The starting design was a 115-residue nanobody, modelled against a stress-response A/B barrel domain-containing protein from Aspergillus. It sat with its CDR3 loop reaching between the target's helices and strands, while CDR1 and CDR2 rested along the helical edge. Every structure here was computed, and everything said about binding is a prediction rather than a measurement.

Target sequence: MPVYHIALFKLKSDADPKSVRQWQDLAHAMVGKVPGLLELQAGPPVELTAPMAKGYDMGVVVLVDYVETLATFFTHPSHDEVHELYMQVCEQGSTIGYDIEF

Starting nanobody, numbered sequentially rather than by an antibody scheme: EVQLVESGGGLVQAGESLRLSCAASGSGLIPLKMGWYRQPPGKQREGVAAIDIYGNTEYAESVKGRFAISKANAKNTVYLQMNSLRPEDTAVYYCKVIAGYDRYWGQGTQVTVSS

In CDR3, the binder's Y101 lay among the target's strand residues H5, A7 and F9, helix residues F74 and Y86, and loop residue T95. It hydrogen-bonded to H5 and, through its backbone, to H83. The binder's R103 formed a salt bridge with the target's D80, leaned on H83, and hydrogen-bonded to H79 and the backbone of F74. Elsewhere, the binder's L32 met the target's F74, its K33 and I98 met T75, and its Y54 met E68.

Each variant was compared with the reference, the best design up to that point, beginning with this one. Substitutions always refer to the binder.

## Glycine at 101

Y101G was far inferior to the reference by the score. The tyrosine had filled the pocket lined by the target's A7, F9, F74 and Y86 and hydrogen-bonded to H5. Glycine has no side chain for either job, and the variant had no reliable placement on the target. Emptying a largely hydrophobic pocket was the likely cause.

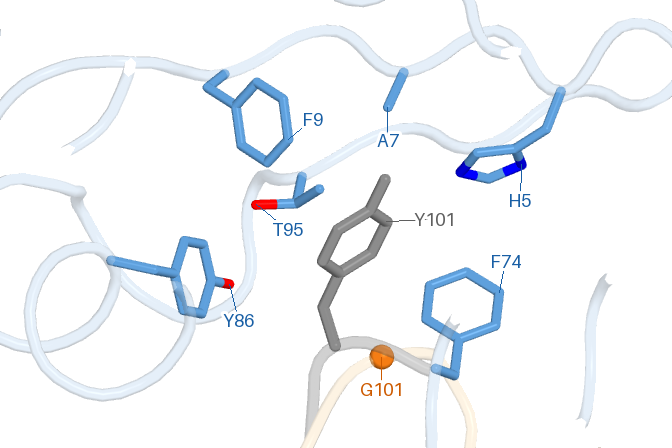
Y101G laid onto the earlier pose near target H5, F9, F74 and Y86, with the old side chain gray, the new residue orange and the target blue. Here and below, any dashes link polar atoms that lie close in one sampled model; the text goes by what most predictions agree on, which may be fewer bonds.

## Serine at 54, lysine at 100

The variant with Y54S and G100K was expected to be a much weaker binder. In CDR2, Y54 had rested on the target's E68, while G100 in CDR3 had only grazed F74. Serine removed a broad ring, and lysine added bulk and charge beside the pocket residue. No convincing pose emerged, and either change could have been responsible.

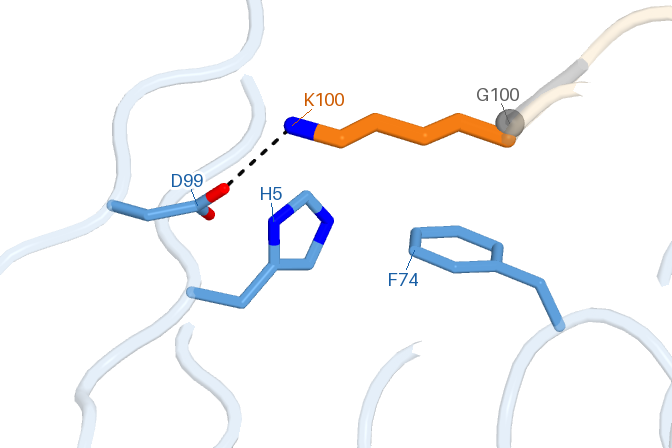
G100K with target H5, F74 and D99.

## Arginine at 33, lysine at 103

Combining K33R and R103K gave a far inferior score, and the binding mode became uncertain. Both substitutions preserved positive charge but changed its shape. Arginine put a wider tip where K33 had lain against the target's T75, and lysine offered fewer hydrogen-bond donors where R103 had engaged F74, H79 and D80.

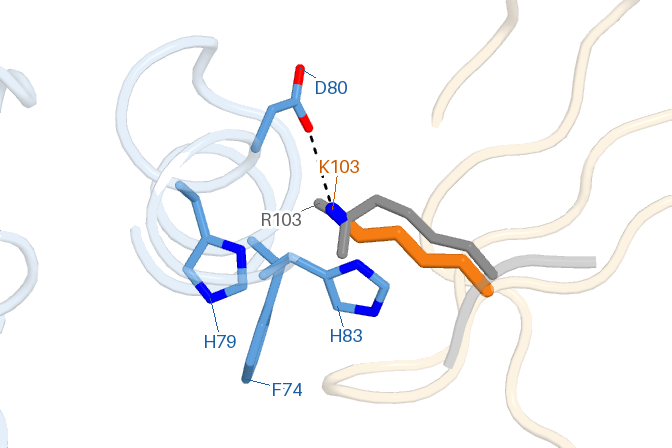
R103K with target F74, H79, D80 and H83.

## Phenylalanine at 32, lysine at 103

L32F with R103K scored about level with the reference, which was retained. In CDR1, F32 kept leucine's contact with the target's F74 and also reached A71. K103 held on to D80 and H83 but lost the hydrogen bonds to F74 and H79. The binder's I98 newly touched F74, and its D102 gained a hydrogen bond to Y86. Gains and losses may have cancelled; in this setting, at least, lysine at 103 was tolerated.

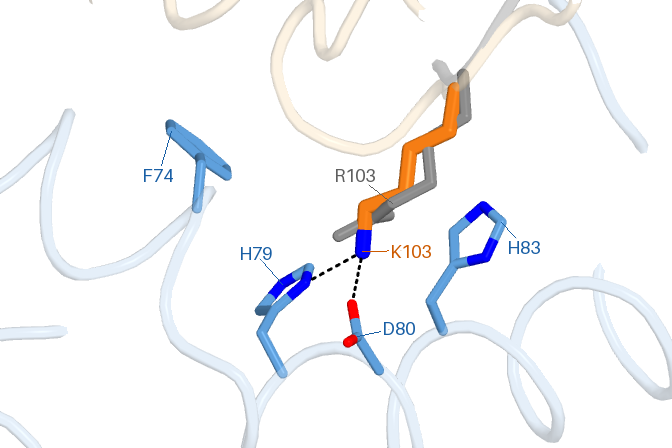
R103K beside target F74, H79, D80 and H83.

## Threonine at 32, histidine at 33

Much weaker binding was predicted for L32T with K33H. These CDR1 neighbors had covered the target's F74 and T75. Threonine is smaller and more polar than leucine, and histidine lacks lysine's long, flexible chain. Poorer coverage of that helix might explain why the variant found no dependable pose.

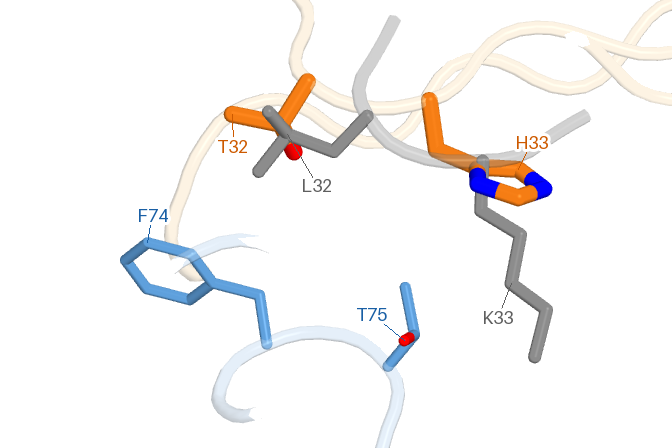
L32T and K33H with target F74 and T75.

## Serine at 101, leucine at 103

By the score, the Y101S and R103L variant was far inferior. Serine was too short to replace the ring among the target's F9, F74 and Y86, and leucine could provide neither the salt bridge to D80 nor arginine's hydrogen bonds. With both stripped away, the nanobody could not be placed with confidence.

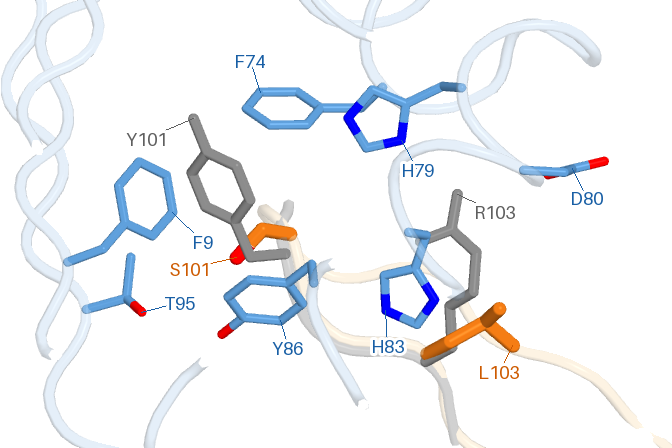
Y101S and R103L laid onto the earlier pose, with target F9, F74, H79, D80, H83 and Y86.

## Isoleucine at 32, histidine at 101

L32I and Y101H together were expected to weaken binding greatly, and the pose was unresolved. Isoleucine moved the branch point of the side chain facing the target's F74. Histidine kept an aromatic ring at 101, but a smaller, more polar one that probably suited A7 and F9 less well. Their separate effects remained unknown.

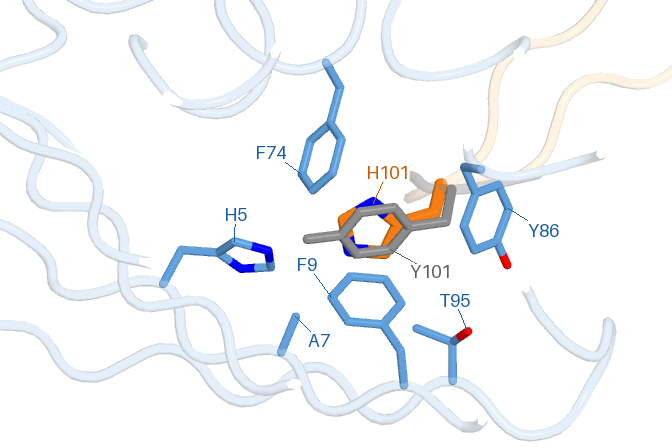
Y101H laid onto the earlier pose, with target H5, A7, F9, F74, Y86 and T95.

## Aspartate at 101

Y101D alone was inferior by the score. It replaced the ring that had reached the target's H5, A7 and F9 with a short, charged group, which is costly to bury among nonpolar residues. No trustworthy pose remained. The decline was milder than with glycine, a difference the contacts did not explain.

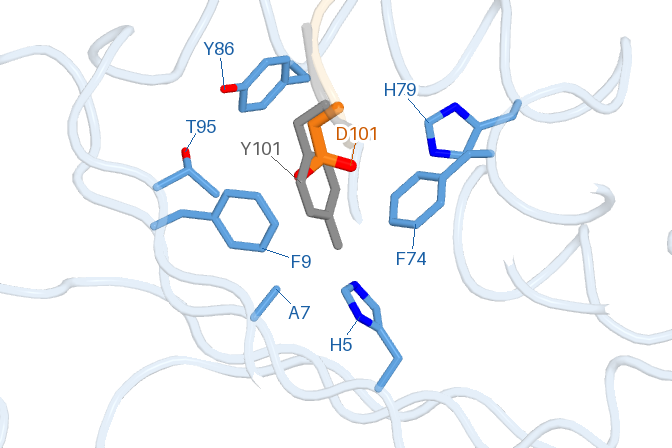
Y101D laid onto the earlier pose, with target H5, A7, F9, F74, H79 and Y86.

## Arginine at 30, glutamate at 33

The pair I30R and K33E was expected to make a weaker binder. In CDR1, I30 had made no lasting contact with the target, whereas K33 had rested on T75. One substitution introduced a charge and the other reversed one. Either could have unsettled the loop, but without a credible pose the cause stayed open.

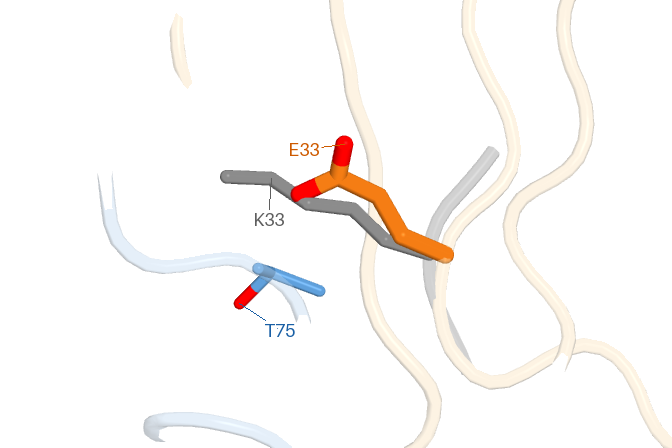
K33E with target T75.

## Phenylalanine at 32, isoleucine at 54

L32F with Y54I was superior by the score and became the reference, carrying both substitutions forward. F32 again covered the target's A71 as well as F74, while I54 took over tyrosine's contact with E68. A larger hydrophobic side chain spanning a turn of helix was a plausible source of the gain, although L32F was not tested alone.

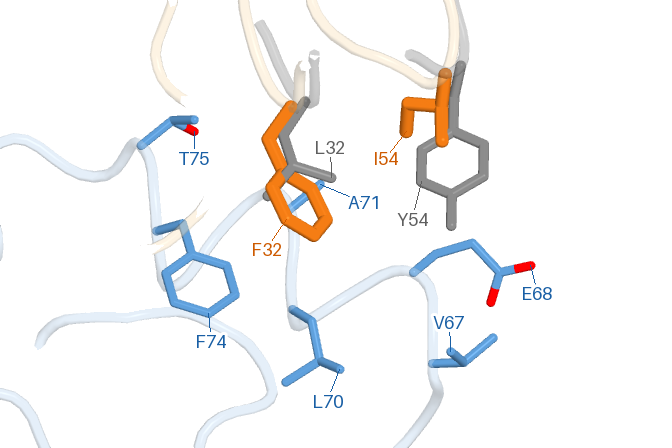
L32F and Y54I with target E68, L70, A71, F74 and T75.

## Isoleucine at 32, serine at 103

With F32I and R103S, the design was expected to be a weaker binder than the new reference. I32 kept the target's F74 but no longer reached A71. S103 lost arginine's hydrogen bonds to F74 and H79 and merely brushed H83 and M87.

The nanobody also shifted. Its K33 and I98 left the target's T75, and I54 left E68. New contacts from the binder's D52 to T75, I53 to A71 and D102 to Y86 apparently did not compensate.

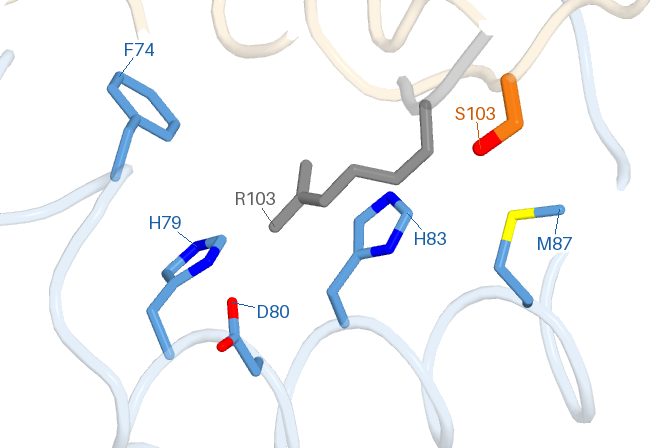
R103S with target F74, H79, D80, H83 and M87.

## Tryptophan at 101

Y101W was expected to be a stronger binder, and it became the reference. Tryptophan preserved the hydrogen bonds to the target's H5 and H83, and its larger ring system reached V60 and F73 in addition to A7, F9, F74, H79, Y86 and T95. The binder's D102 gained a hydrogen bond to Y86, while I54 slipped off E68.

This lone substitution suggested that tyrosine had left hydrophobic space unfilled. Tryptophan could occupy it while still offering a polar group to H5.

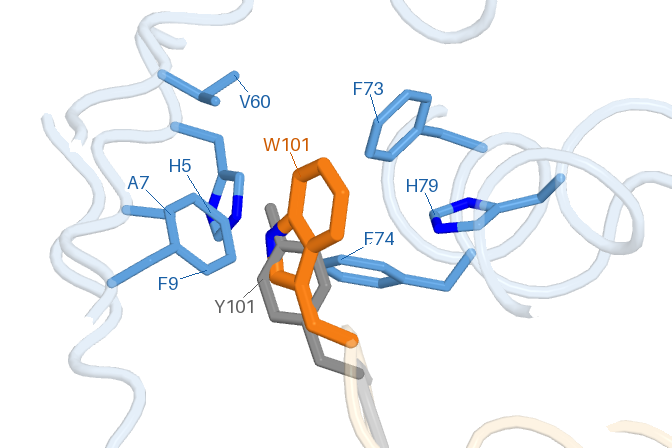
Y101W with target H5, A7, F9, V60, F73, F74 and H79.

## Tyrosine at 54, tryptophan at 104

The variant carrying I54Y and Y104W was superior by the score, so both passed into the reference. I54 had no longer been in consistent contact, whereas the restored tyrosine lay against the target's E68 and A71. In CDR3, Y104 had only skimmed the target's Q92, but W104 rested on both Q92 and G93. Broader side chains seemed to extend the interface at both sites, though the credit could not be divided.

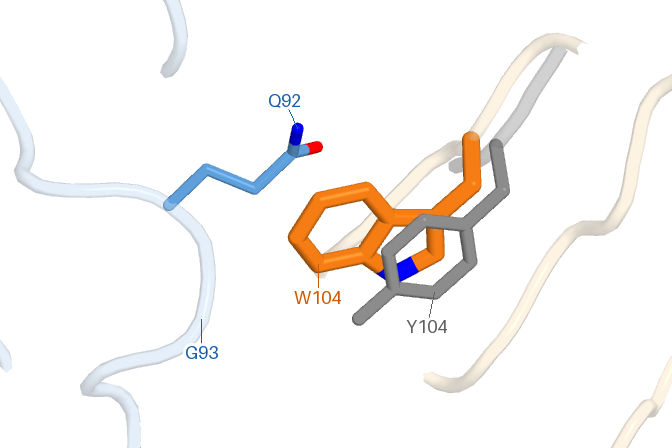
Y104W with target Q92 and G93.

## Arginine at 32, aspartate at 103

F32R with R103D was far inferior by the score and yielded no settled pose. Arginine brought charge to the nonpolar patch formed by the target's A71 and F74. Aspartate put a negative charge where R103 had paired with the target's negative D80, probably turning attraction into repulsion. It also could not donate arginine's hydrogen bond to the F74 backbone.

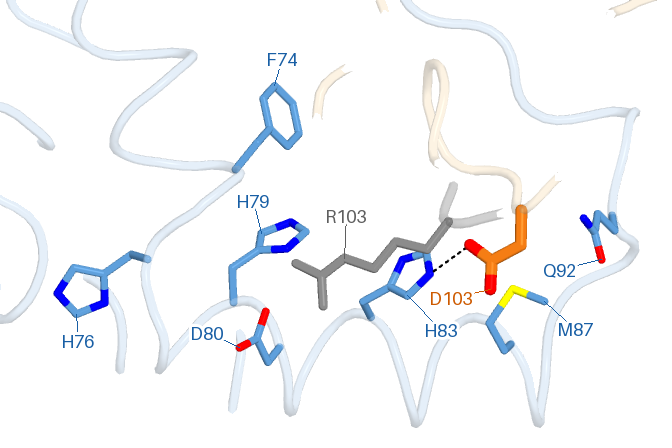
R103D with target F74, H79, D80, H83 and Q92.

## Glutamine at 33, tyrosine at 101

Predicted binding was much weaker with K33Q and W101Y. Q33 still touched the target's T75, and Y101 still hydrogen-bonded to H5 and H83, but the smaller ring gave up V60, F73 and H79. The binder's D102 also lost its hydrogen bond and packing with Y86 and its packing with Q92. This fitted the earlier preference for tryptophan, although removing the charge at 33 may have contributed.

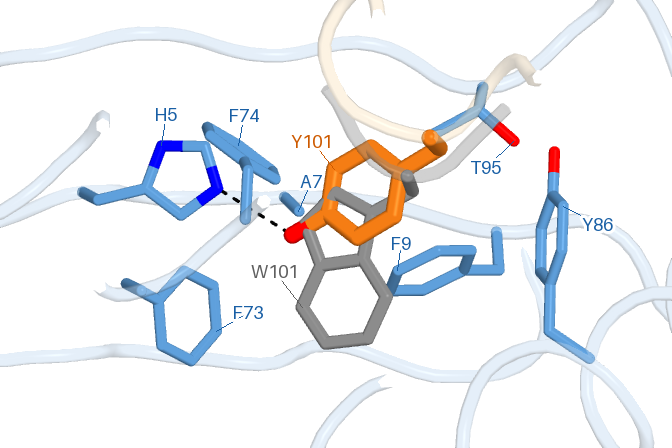
W101Y with target H5, A7, F9, F73, F74, Y86 and T95.

## Phenylalanine at 53, asparagine at 102

I53F and D102N produced a far inferior score, with no clear binding mode. In CDR2, I53 had only just reached the target's A71. D102 had hydrogen-bonded to the target's Y86 and the backbone of G93, while lying against Y86 and Q92. Asparagine is similar in size but neutral, with a donor replacing an acceptor, so it may have disrupted those bonds. The bulkier F53 could also have been at fault.

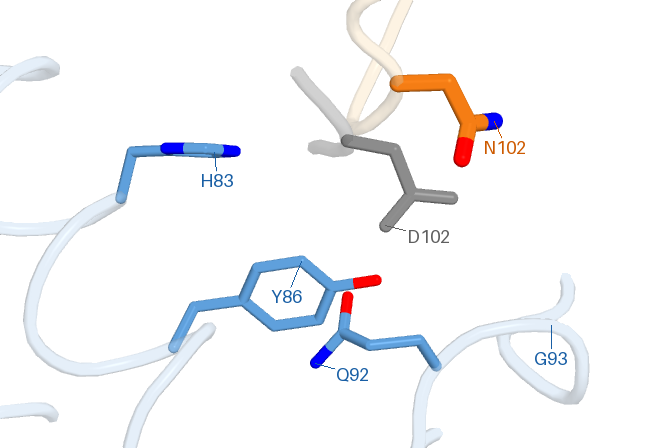
D102N with target H83, Y86, Q92 and G93.

## Arginine at 54, methionine at 98

The design with Y54R and I98M was expected to be a much weaker binder. R54 stayed against the target's E68 and hydrogen-bonded to its backbone, but formed no salt bridge and lost tyrosine's contact with A71. M98 kept the target's T75 but lost F74. The new hydrogen bond apparently did not offset the reduced hydrophobic packing, though these modest changes hardly explained so large a decline.

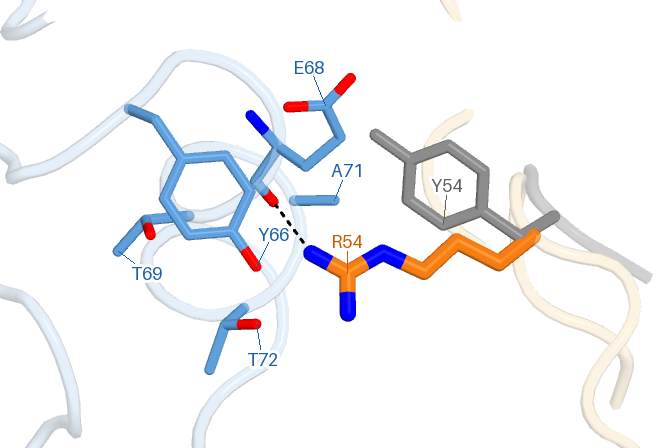
Y54R with target Y66, E68, T69, A71 and T72.

## Arginine at 100, asparagine at 102

G100R paired with D102N was far inferior by the score, and its position on the target was uncertain. Arginine replaced a glycine that had lightly touched the target's F74, perhaps crowding the loop or restricting its shape. Asparagine again altered the group that had bonded to Y86 and G93. This echoed the earlier results at both positions, but neither substitution was isolated.

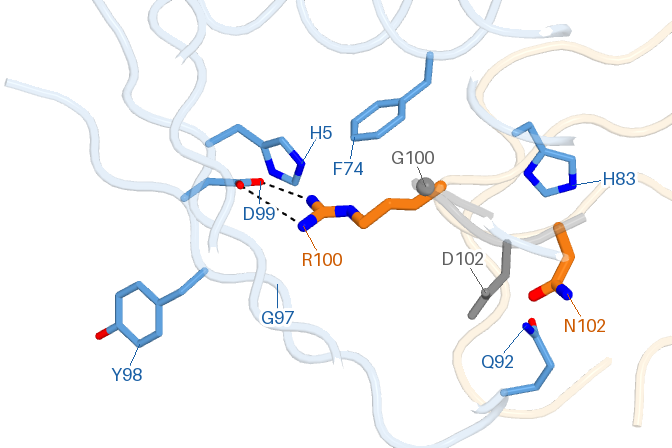
G100R and D102N with target H5, F74, H83, Q92, Y98 and D99.

## What the target wanted

The best design overall carried L32F, Y101W and Y104W, with position 54 back at its original tyrosine. It was far superior to the start by the score, and its interface was predicted with confidence.

Final sequence: EVQLVESGGGLVQAGESLRLSCAASGSGLIPFKMGWYRQPPGKQREGVAAIDIYGNTEYAESVKGRFAISKANAKNTVYLQMNSLRPEDTAVYYCKVIAGWDRWWGQGTQVTVSS

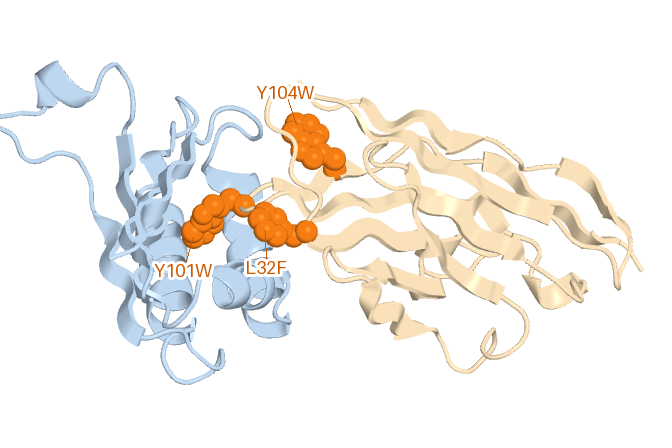
The final complex, with the target pale blue, the binder pale orange and side chains that differ from the start as orange spheres.

Above all, the predictions favored a large aromatic at binder position 101, filling the target's pocket around A7, F9, V60, F73, F74 and Y86 while hydrogen-bonding to H5. Tryptophan outscored tyrosine, and variants with smaller or charged residues there all fell behind.

Around it, they favored aspartate at 102 for the target's Y86 and G93, a long positive side chain at 103 for D80 and H83, and tryptophan at 104 over Q92 and G93. Along the helical edge, the preferred set was the binder's F32, K33, Y54 and I98, covering the target's E68, A71, F74 and T75. These preferences came from paired substitutions and were less certain.

On the same evidence, the predictions argued against bulky positive residues in place of the binder's G100, replacing K33, neutralizing D102, putting polar residues at 32, and removing or reversing the charge at 103.